An antibody Fv against HapK, one variant at a time

The surface of HapK covered by this antibody Fv was mostly helical. One stretch offered an arginine, a tryptophan and a glutamate, and a second presented a largely nonpolar patch of proline, alanine, glycine and phenylalanine. HapK is a REDY-like protein from an Actinomycetes bacterium. Every binding outcome here was computed from the interface of a predicted structure, and nothing was measured.

Target sequence: MKIFVLYRLKDGVSFDTYKRWSLGEDQPTLRVHTDVARFSVYATTAADASTAPYDVVEEIEVADLEAWTRVTESSDVKALGPAFEGFVDPDSVCILLGEEIAE

Starting design: VH: QVQLKESGPGLVAPSQSLSITCTVSGFSLTRYGVNWVRQPPGKGLEWLGMIWFGDDTDYNSALKSRLSISKDNSKSQVFLKMNSLHTDDTARYYCARNRYFGMDYWGQGTTLTVSS VL: DIQMTQSPASLSASVGETVTITCRASGNIGFFLAWYQQKQGKSPQLLVYYANYLLDGVPSRFSGSGSGTQYSLKINSLQPEDFGSYYCQHSESYPWTFGGGTKLEIK

Backbone model:
Amino acid sequence: MKIFVLYRLKDGVSFDTYKRWSLGEDQPTLRVHTDVARFSVYATTAADASTAPYDVVEEIEVADLEAWTRVTESSDVKALGPAFEGFVDPDSVCILLGEEIAE
Amino acid sequence: QVQLKESGPGLVAPSQSLSITCTVSGFSLTRYGVNWVRQPPGKGLEWLGMIWFGDDTDYNSALKSRLSISKDNSKSQVFLKMNSLHTDDTARYYCARNRYFGMDYWGQGTTLTVSS
Amino acid sequence: DIQMTQSPASLSASVGETVTITCRASGNIGFFLAWYQQKQGKSPQLLVYYANYLLDGVPSRFSGSGSGTQYSLKINSLQPEDFGSYYCQHSESYPWTFGGGTKLEIK
Repeated sequence: MKIFVLYRLKDGVSFDTYKRWSLGEDQPTLRVHTDVARFSVYATTAADASTAPYDVVEEIEVADLEAWTRVTESSDVKALGPAFEGFVDPDSVCILLGEEIAE
Repeated sequence: QVQLKESGPGLVAPSQSLSITCTVSGFSLTRYGVNWVRQPPGKGLEWLGMIWFGDDTDYNSALKSRLSISKDNSKSQVFLKMNSLHTDDTARYYCARNRYFGMDYWGQGTTLTVSS
Repeated sequence: DIQMTQSPASLSASVGETVTITCRASGNIGFFLAWYQQKQGKSPQLLVYYANYLLDGVPSRFSGSGSGTQYSLKINSLQPEDFGSYYCQHSESYPWTFGGGTKLEIK
């Protein structure tokens, strides 16, 4: 099961500073959680900037929604909240649950 | 337990070079960056620079031509080197762990005196 | 470079009083603001990060606030152990810079 978290960064936030947080705090914290099989973070661009609603797409692989709930309730993951609120435009946050279309 | 400890020469002559070692324990240098900060006697704090959890460094622009920060992850050591010392470089030198884009754990500091 | 102007430079207060220390940044620093306490002869200690979040173990009588270019550290009901020097520090851009400090003395 995939969890997609999409968002824009707040105006005035340096992408380099976001990247340092992403690599140094966010990604290591999520990747060591036993319920997280995979965590990837993408800087996104669009062919047309007027149609690019998101700056970042996160992809998290978990077994099921119960596993995702355990991840989001863990103290180490909750501790990421302050920085997320500081970097991210809250009105832009989109969370999608994804299943691969396959056989 | 997170700990940092600075070790340096104490007294150095002008125009020579400074080398200070920060030895860390309780965390990995592949997970956390380390800052260097100095404090002249009776004065405030001055950020010197840092090395990130990778090998990337950032320096105080006024001192950049004289500073070098490096590390050895396997020895849990961070190194500060400063060339062309002046008497104005007399200060207490701290290393501090980077977290939250701030410094959550500090060493006790080591005093450098630059005097002829 | 962003300069941090901290005020007052010194402050005298009694135990039980409430005090406020302020920092002004020369440019917008958003939430990239930390506060430190330094007691005489000791290393600085982090109190507040991201402008208004208390580090674990810091007493709840401390609070940080502000945004943009203006920030405050408030200490409610001063205790004897709160006397010392306080510094703000920004991390929005390089170099990182500290305010000039505020010496808080017992009256």

Residues are numbered sequentially along each chain, without an antibody numbering scheme. At the start, the heavy chain lay along the target from Thr17 to Pro28, with heavy-chain Phe101 reaching across to target Phe87. The light chain covered the target patch from Pro82 to Phe87, and both chains met at target Arg20. A script chose the substitutions, and each variant was compared with its parent, the best design up to that point.

The first variant carried light-chain F32M in CDR-L1, where the phenylalanine had rested against target Thr17 and Phe87. Predicted affinity increased, and this variant became the parent. The methionine only grazed Thr17, so added contact did not explain the gain. A rigid ring may have been more than this spot could comfortably hold.

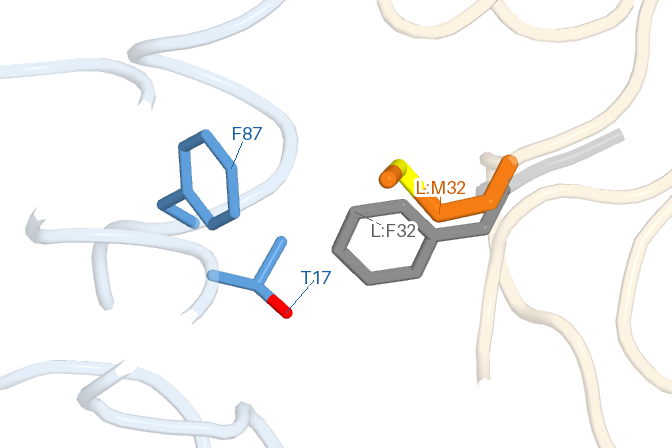
Light-chain F32M beside target Thr17 and Phe87, with the old side chain in gray, the new one in orange and target residues in blue. In every panel, a dashed line is a polar contact in that particular model; the text counts only contacts that most of the models share.

Next came light-chain F31V, M32H and Y50W together. Phe31 had covered target Ala83, Gly86 and Phe87, Met32 had brushed Thr17, and Tyr50 in CDR-L2 had lain against Pro82 and Ala83. Computed binding went down sharply. The Fv could not be placed on the target with confidence, leaving no new contacts to read. All three side chains changed shape at once, so none could be singled out.

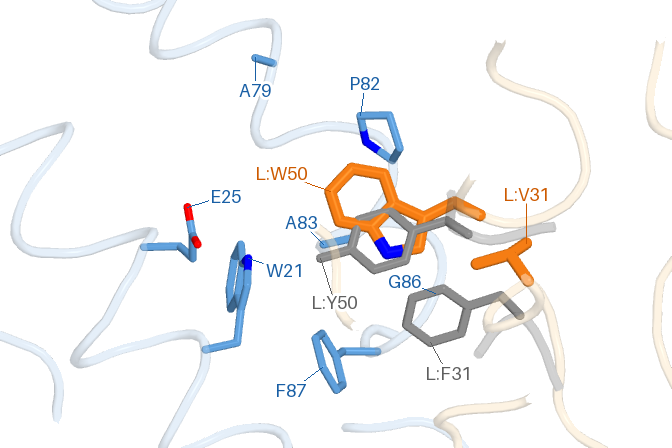
Light-chain Y50W and F31V with target Trp21, Glu25, Pro82, Ala83, Gly86 and Phe87.

Light-chain F31S, on its own, put a small polar side chain in place of the ring over target Ala83, Gly86 and Phe87. It was predicted to destabilize the complex severely, and no reliable binding arrangement emerged. Alanine and glycine leave a low, flat area on a helix where a ring can lie, and serine was probably too short and polar to cover it.

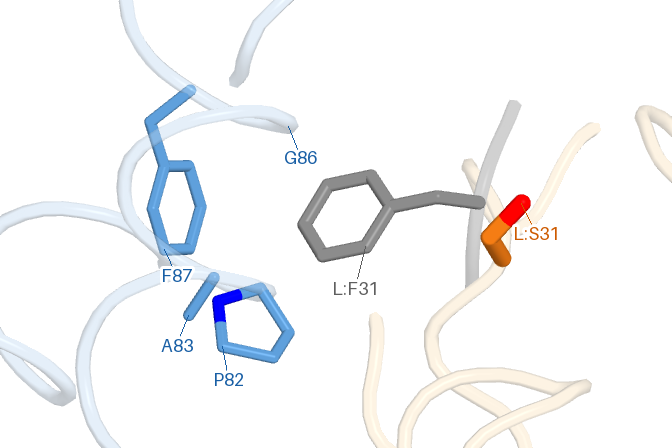
Light-chain F31S with target Pro82, Ala83, Gly86 and Phe87.

Another variant combined light-chain F31S with heavy-chain R31F and F53W. Heavy-chain Arg31 in CDR-H1 had leaned on target Pro28, and Phe53 in CDR-H2 on target Leu23 and Gly24. The combination came out far behind in the prediction, with no dependable placement. F31S had done similar damage alone, so this showed only that the two aromatic replacements failed to rescue it.

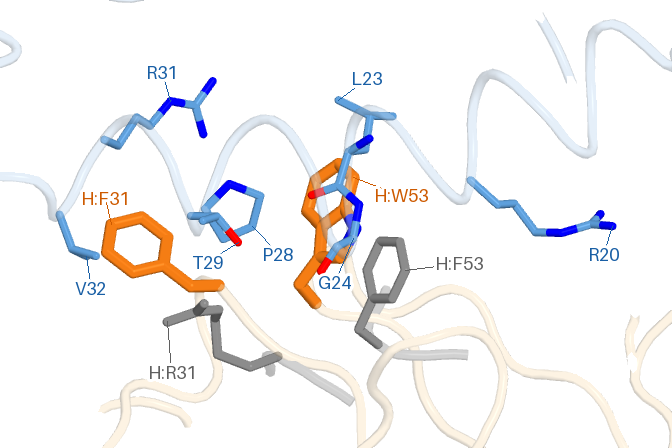
Heavy-chain R31F and F53W near target Leu23, Gly24, Pro28, Thr29 and Val32.

Heavy-chain R99Q and Y100R in CDR-H3 were then joined by light-chain F31R. Arg99 had lightly touched target Glu25, Tyr100 had hydrogen-bonded to it through the backbone, and Phe31 had sat on the nonpolar patch. The predicted effect was strongly negative. The position of the Fv was uncertain, so there was no evidence that either new arginine found a salt bridge. Placing a charge on the nonpolar patch was one plausible cost.

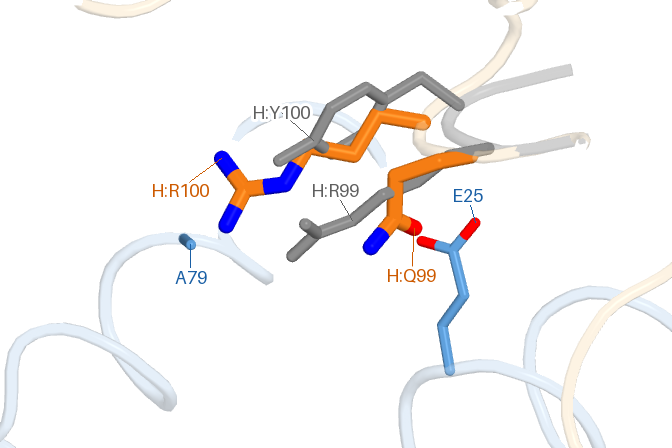
Heavy-chain Y100R and R99Q near target Glu25 and Ala79, with the variant laid onto the parent's pose.

Light-chain Y50M exchanged the tyrosine against target Pro82 and Ala83 for a flexible, nonpolar chain. Predicted affinity decreased steeply, and the modelled complex was too uncertain to interpret. Aromatic rings stack well on proline, and tyrosine also offers a hydroxyl for hydrogen bonding. Methionine has neither feature, which suggested that hydrophobicity alone was not enough here.

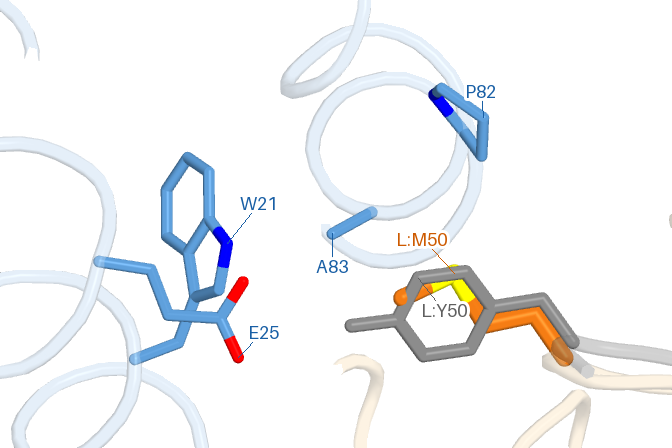
Light-chain Y50M with target Trp21, Glu25, Pro82 and Ala83.

Heavy-chain D56S and R99F, with light-chain E92A, replaced three charged residues. In the parent, Asp56 formed a salt bridge with target Arg20, Arg99 skimmed target Glu25, and Glu92 in CDR-L3 just reached target Gly12 and Thr17. Computed binding went far down, and the Fv had no well-defined position. Losing the salt bridge or shifting the charge around the interface might have contributed, but the effects could not be separated.

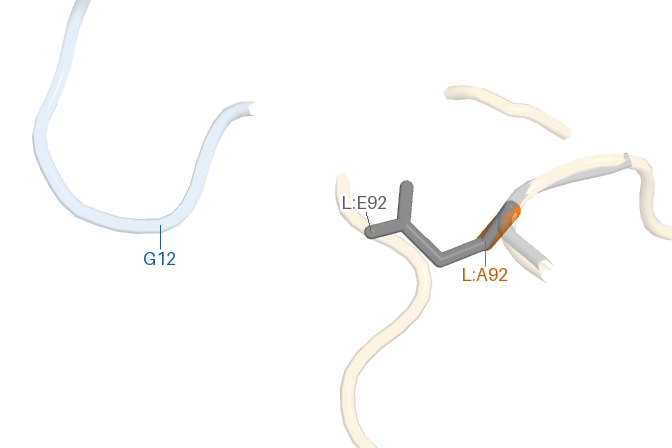
Light-chain E92A near target Gly12, with the variant laid onto the parent's pose.

Heavy-chain F53Q was paired with light-chain W96Y. Phe53 had lain on target Leu23 and Gly24, while Trp96 in CDR-L3 had made no consistent contact. The pair was predicted to stabilize the complex, and both substitutions were carried forward.

Gln53 now hydrogen-bonded to the backbone of target Gly24, and Tyr96 to target Arg20. Glycine leaves its backbone accessible, which may suit a glutamine amide. Nearby, heavy-chain Trp52 settled onto Gly24, light-chain Met32 closed in on Thr17, and heavy-chain Phe101 traded its Thr17 contact for a backbone hydrogen bond to Glu25. Heavy-chain Asp56 and Asp58 both lost their salt bridges to Arg20, so those were apparently dispensable in this setting. Neither substitution was tested alone.

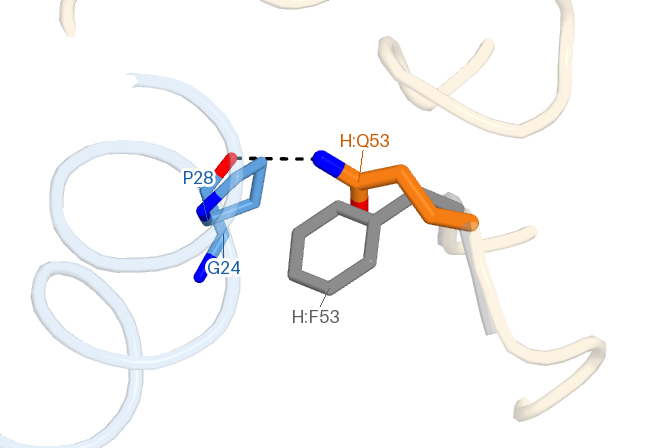
Heavy-chain F53Q near target Gly24 and Pro28, with the old binder laid onto the new pose.

Heavy-chain Y100D changed a tyrosine that engaged target Glu25 through a backbone hydrogen bond. The variant came out behind in the prediction. Aspartate kept that bond but brought its own negative charge close to Glu25, and both heavy-chain Phe101 and light-chain Tyr50 lost hydrogen bonds to the same glutamate. Repulsion between the carboxylates was the likely cause.

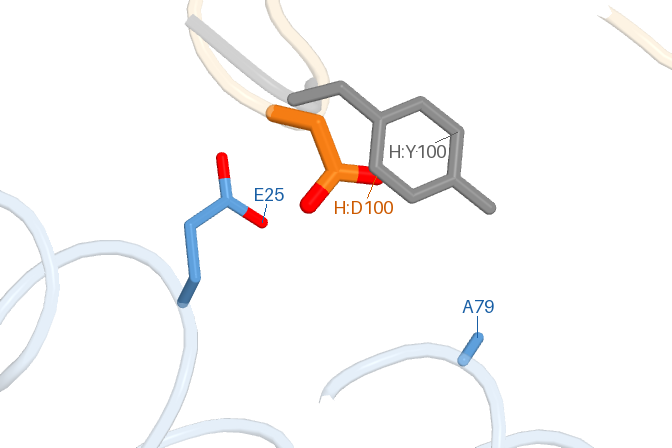
Heavy-chain Y100D with target Glu25 and Ala79.

With heavy-chain F101P, proline replaced a residue that pressed against target Arg20 and Trp21 and made a backbone hydrogen bond to Glu25. The predicted effect was large and negative, and no trustworthy complex was obtained. Proline lacks both the aromatic ring and the backbone NH, and it restricts loop shape, so it could have disrupted CDR-H3 in several ways.

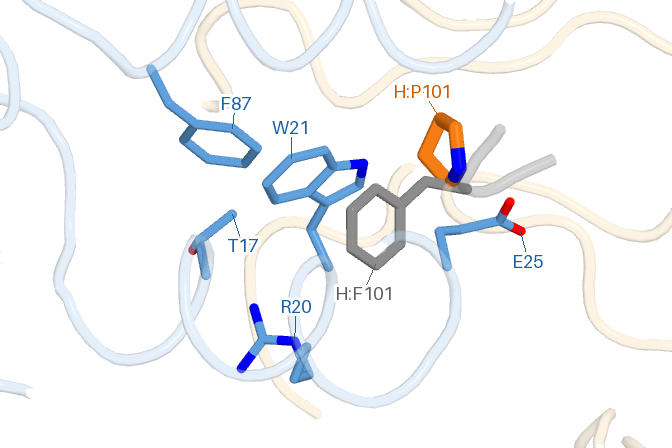
Heavy-chain F101P among target Thr17, Arg20, Trp21, Glu25 and Phe87.

Heavy-chain G102A arrived with light-chain M32A and S91G. Gly102 had no lasting contact with the target, Met32 by now touched target Thr17 and Phe87, and Ser91 made a backbone hydrogen bond to target Arg20. Computed binding went up, and all three substitutions entered the parent.

Neither alanine made a steady contact, and Gly91 kept the backbone bond. Heavy-chain Phe101, however, regained its packing against target Thr17 and Phe87. Smaller light-chain neighbors may have given that ring room to settle, although no single substitution could be credited. The gain came despite lost hydrogen bonds from Phe101 to target Glu25, from light-chain Tyr53 to target Glu85, and from light-chain Tyr96 to target Arg20.

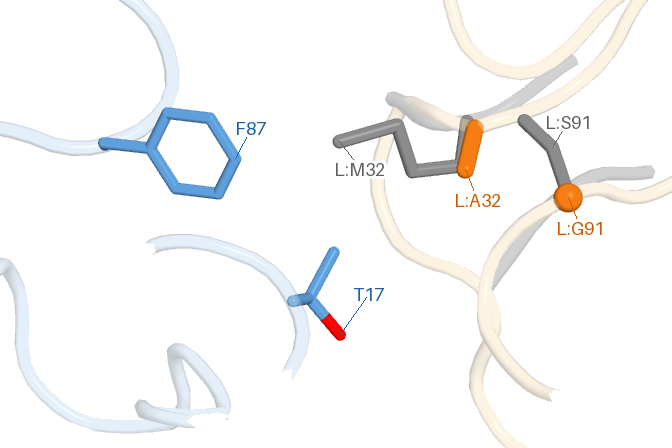
Light-chain S91G and M32A with target Thr17 and Phe87.

Light-chain Y53Q, E92W and Y94E followed. Tyr53 had rested on target Pro82 and Tyr94 on target Arg20. Glu92 had packed against and hydrogen-bonded to target Thr17, with backbone bonds to both Thr17 and Arg20. Predicted affinity decreased.

Gln53 still touched Pro82, Trp92 reached target Val13 and Phe87 while keeping a backbone bond to Thr17, and Glu94 formed a salt bridge with Arg20. Target Glu25 gained a salt bridge from heavy-chain Arg99 and packing from heavy-chain Tyr100. In exchange, heavy-chain Arg31, Gln53 and Phe101 lost interactions with target Val32, Gly24 and Arg20, respectively. The new contacts apparently did not repay those losses.

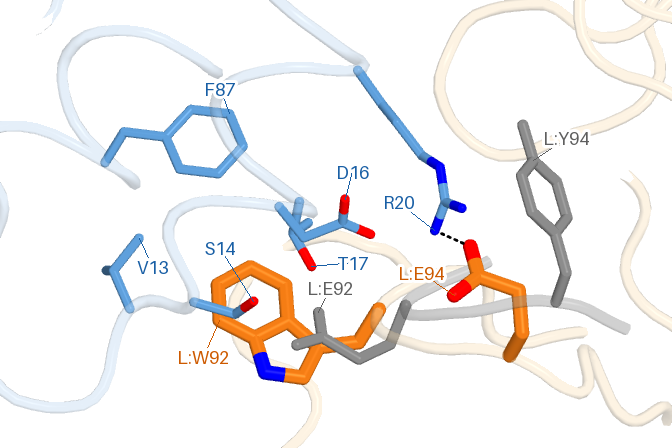
Light-chain E92W and Y94E with target Val13, Thr17, Arg20 and Phe87.

Heavy-chain R99Y and F101V were combined with light-chain F31L. Arg99 had made only glancing contact with target Glu25 and Ala79. Phe101 had nestled among target Thr17, Arg20, Trp21 and Phe87, and Phe31 had covered target Ala83, Gly86 and Phe87. This set was predicted to destabilize the complex greatly, and it gave no clear binding mode. Both rings touching Phe87 had become smaller, branched side chains, which probably filled the space poorly, though R99Y may also have mattered.

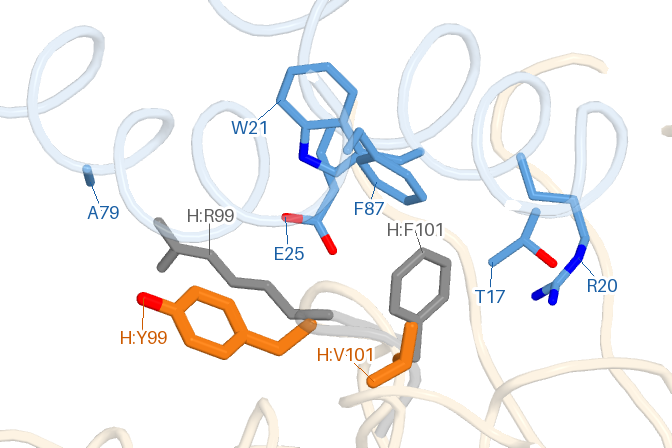
Heavy-chain F101V and R99Y near target Thr17, Arg20, Trp21, Glu25 and Phe87, with the variant laid onto the parent's pose.

Heavy-chain Y100R was then paired with light-chain Y96L. Tyr100 had held its backbone bond to target Glu25, while Tyr96 had only brushed target Arg20. The variant came out far behind in the prediction, with its placement unresolved. An arginine near a glutamate can look attractive, but neither variant containing Y100R showed a benefit. Both carried other substitutions, so the cause remained open.

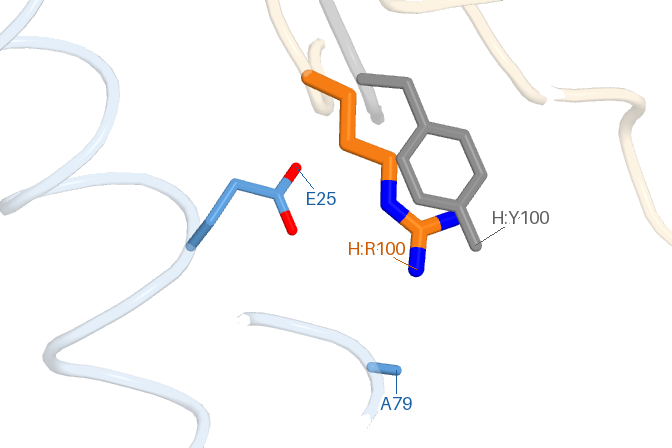
Heavy-chain Y100R with target Glu25 and Ala79.

Light-chain Y53F removed only the hydroxyl from the CDR-L2 tyrosine lying on target Pro82. Computed binding went down by a wide margin. Phenylalanine still packed on Pro82, and the parent had already lost this position's hydrogen bond to target Glu85, so the contacts did not explain the drop. A preference for a polar group here was one possibility.

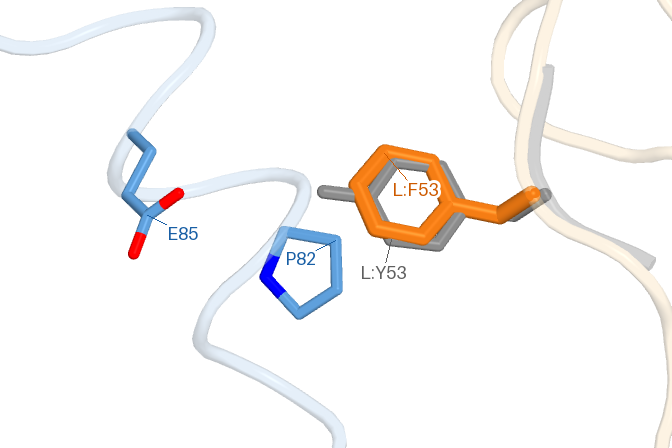
Light-chain Y53F with target Pro82 and Glu85.

Light-chain F31R was next made by itself, replacing the ring on target Ala83, Gly86 and Phe87. Predicted affinity decreased drastically, and the Fv found no convincing position. Arginine is large, but its charged tip probably suited this nonpolar patch poorly. Together with the serine result, this pointed to a need for both size and hydrophobic character.

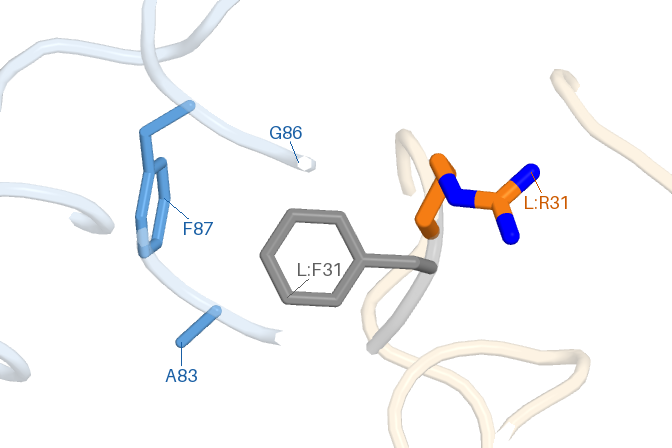
Light-chain F31R with target Ala83, Gly86 and Phe87.

Heavy-chain Q53L and R99N changed the glutamine bonded to the backbone of target Gly24 and the arginine at the fringe of target Glu25 and Ala79. The predicted effect was heavily negative, and new contacts could not be reliably assigned. A leucine side chain cannot make that hydrogen bond, but earlier parents had managed without it, using phenylalanine. The loss of Arg99 may therefore have mattered more than its slight contacts implied.

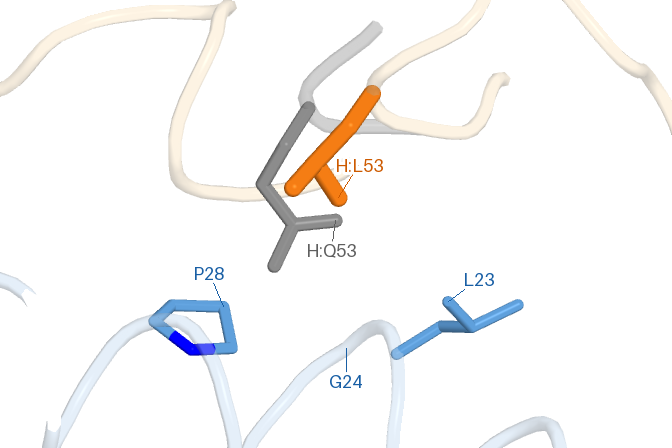
Heavy-chain Q53L with target Leu23, Gly24 and Pro28.

Light-chain Y53N and Y94F altered the tyrosines against target Pro82 and Arg20, respectively. Computed binding was essentially unchanged, and the parent was retained. Both new residues kept those contacts. The hydroxyl of Tyr94 seemed unnecessary, and the tolerance of asparagine fitted the idea that light-chain position 53 needed polarity more than a ring.

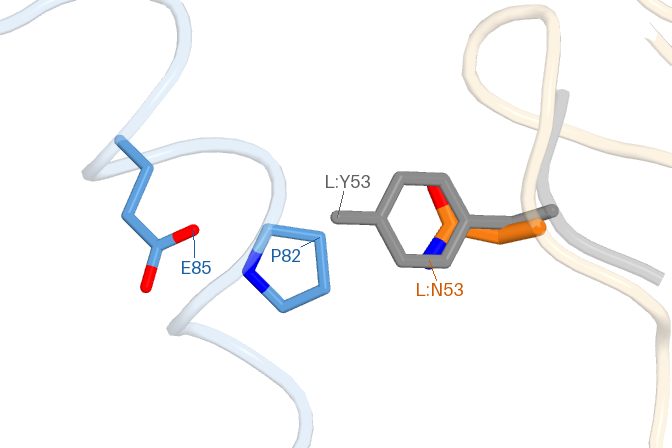
Light-chain Y53N with target Pro82 and Glu85.

The best design overall carried heavy-chain F53Q and G102A with light-chain F32A (by way of methionine), S91G and W96Y. It came out far ahead of the starting design in the prediction, and its interface was modelled with confidence.

Final design: VH: QVQLKESGPGLVAPSQSLSITCTVSGFSLTRYGVNWVRQPPGKGLEWLGMIWQGDDTDYNSALKSRLSISKDNSKSQVFLKMNSLHTDDTARYYCARNRYFAMDYWGQGTTLTVSS VL: DIQMTQSPASLSASVGETVTITCRASGNIGFALAWYQQKQGKSPQLLVYYANYLLDGVPSRFSGSGSGTQYSLKINSLQPEDFGSYYCQHGESYPYTFGGGTKLEIK

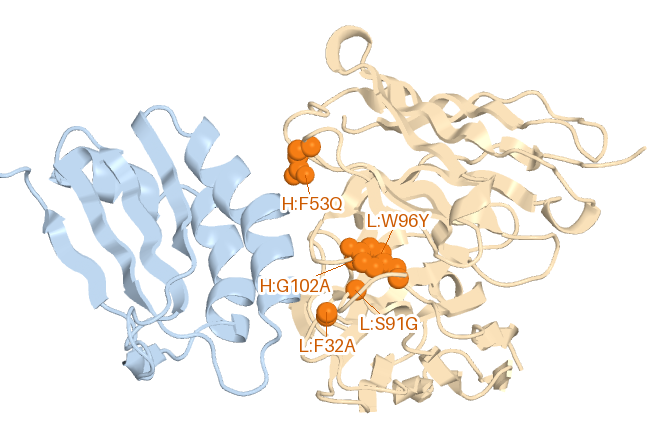
The whole final complex, with the target in pale blue, the binder in pale orange and side chains that differ from the start as orange spheres.

Against this face of HapK, the predictions favored an aromatic core: light-chain Phe31 over target Ala83, Gly86 and Phe87; light-chain Tyr50 on target Pro82 and Ala83, with a hydrogen bond to Glu25; and heavy-chain Phe101 among target Thr17, Arg20, Trp21 and Phe87. Every single substitution tried at these positions greatly lowered predicted affinity. Small residues at light-chain 32 and 91 and heavy-chain 102 were favored as a group.

Around that core, the predictions favored heavy-chain Gln53 facing the backbone of target Gly24, introduced together with light-chain Tyr96. Target Arg20 was flanked by rings at heavy-chain 52 and light-chain 94 and held by backbone bonds from light-chain 91 and 92, while heavy-chain Arg31 covered target Pro28, Thr29 and Val32. Light-chain 53 appeared to suit a side chain with a polar group, such as tyrosine or asparagine.

The predictions argued against shrinking or charging the core rings, placing an acid at heavy-chain 100 beside target Glu25, and using phenylalanine at light-chain 53. They also suggested keeping heavy-chain Arg99, since every variant that replaced it fell far behind, although it was never changed alone.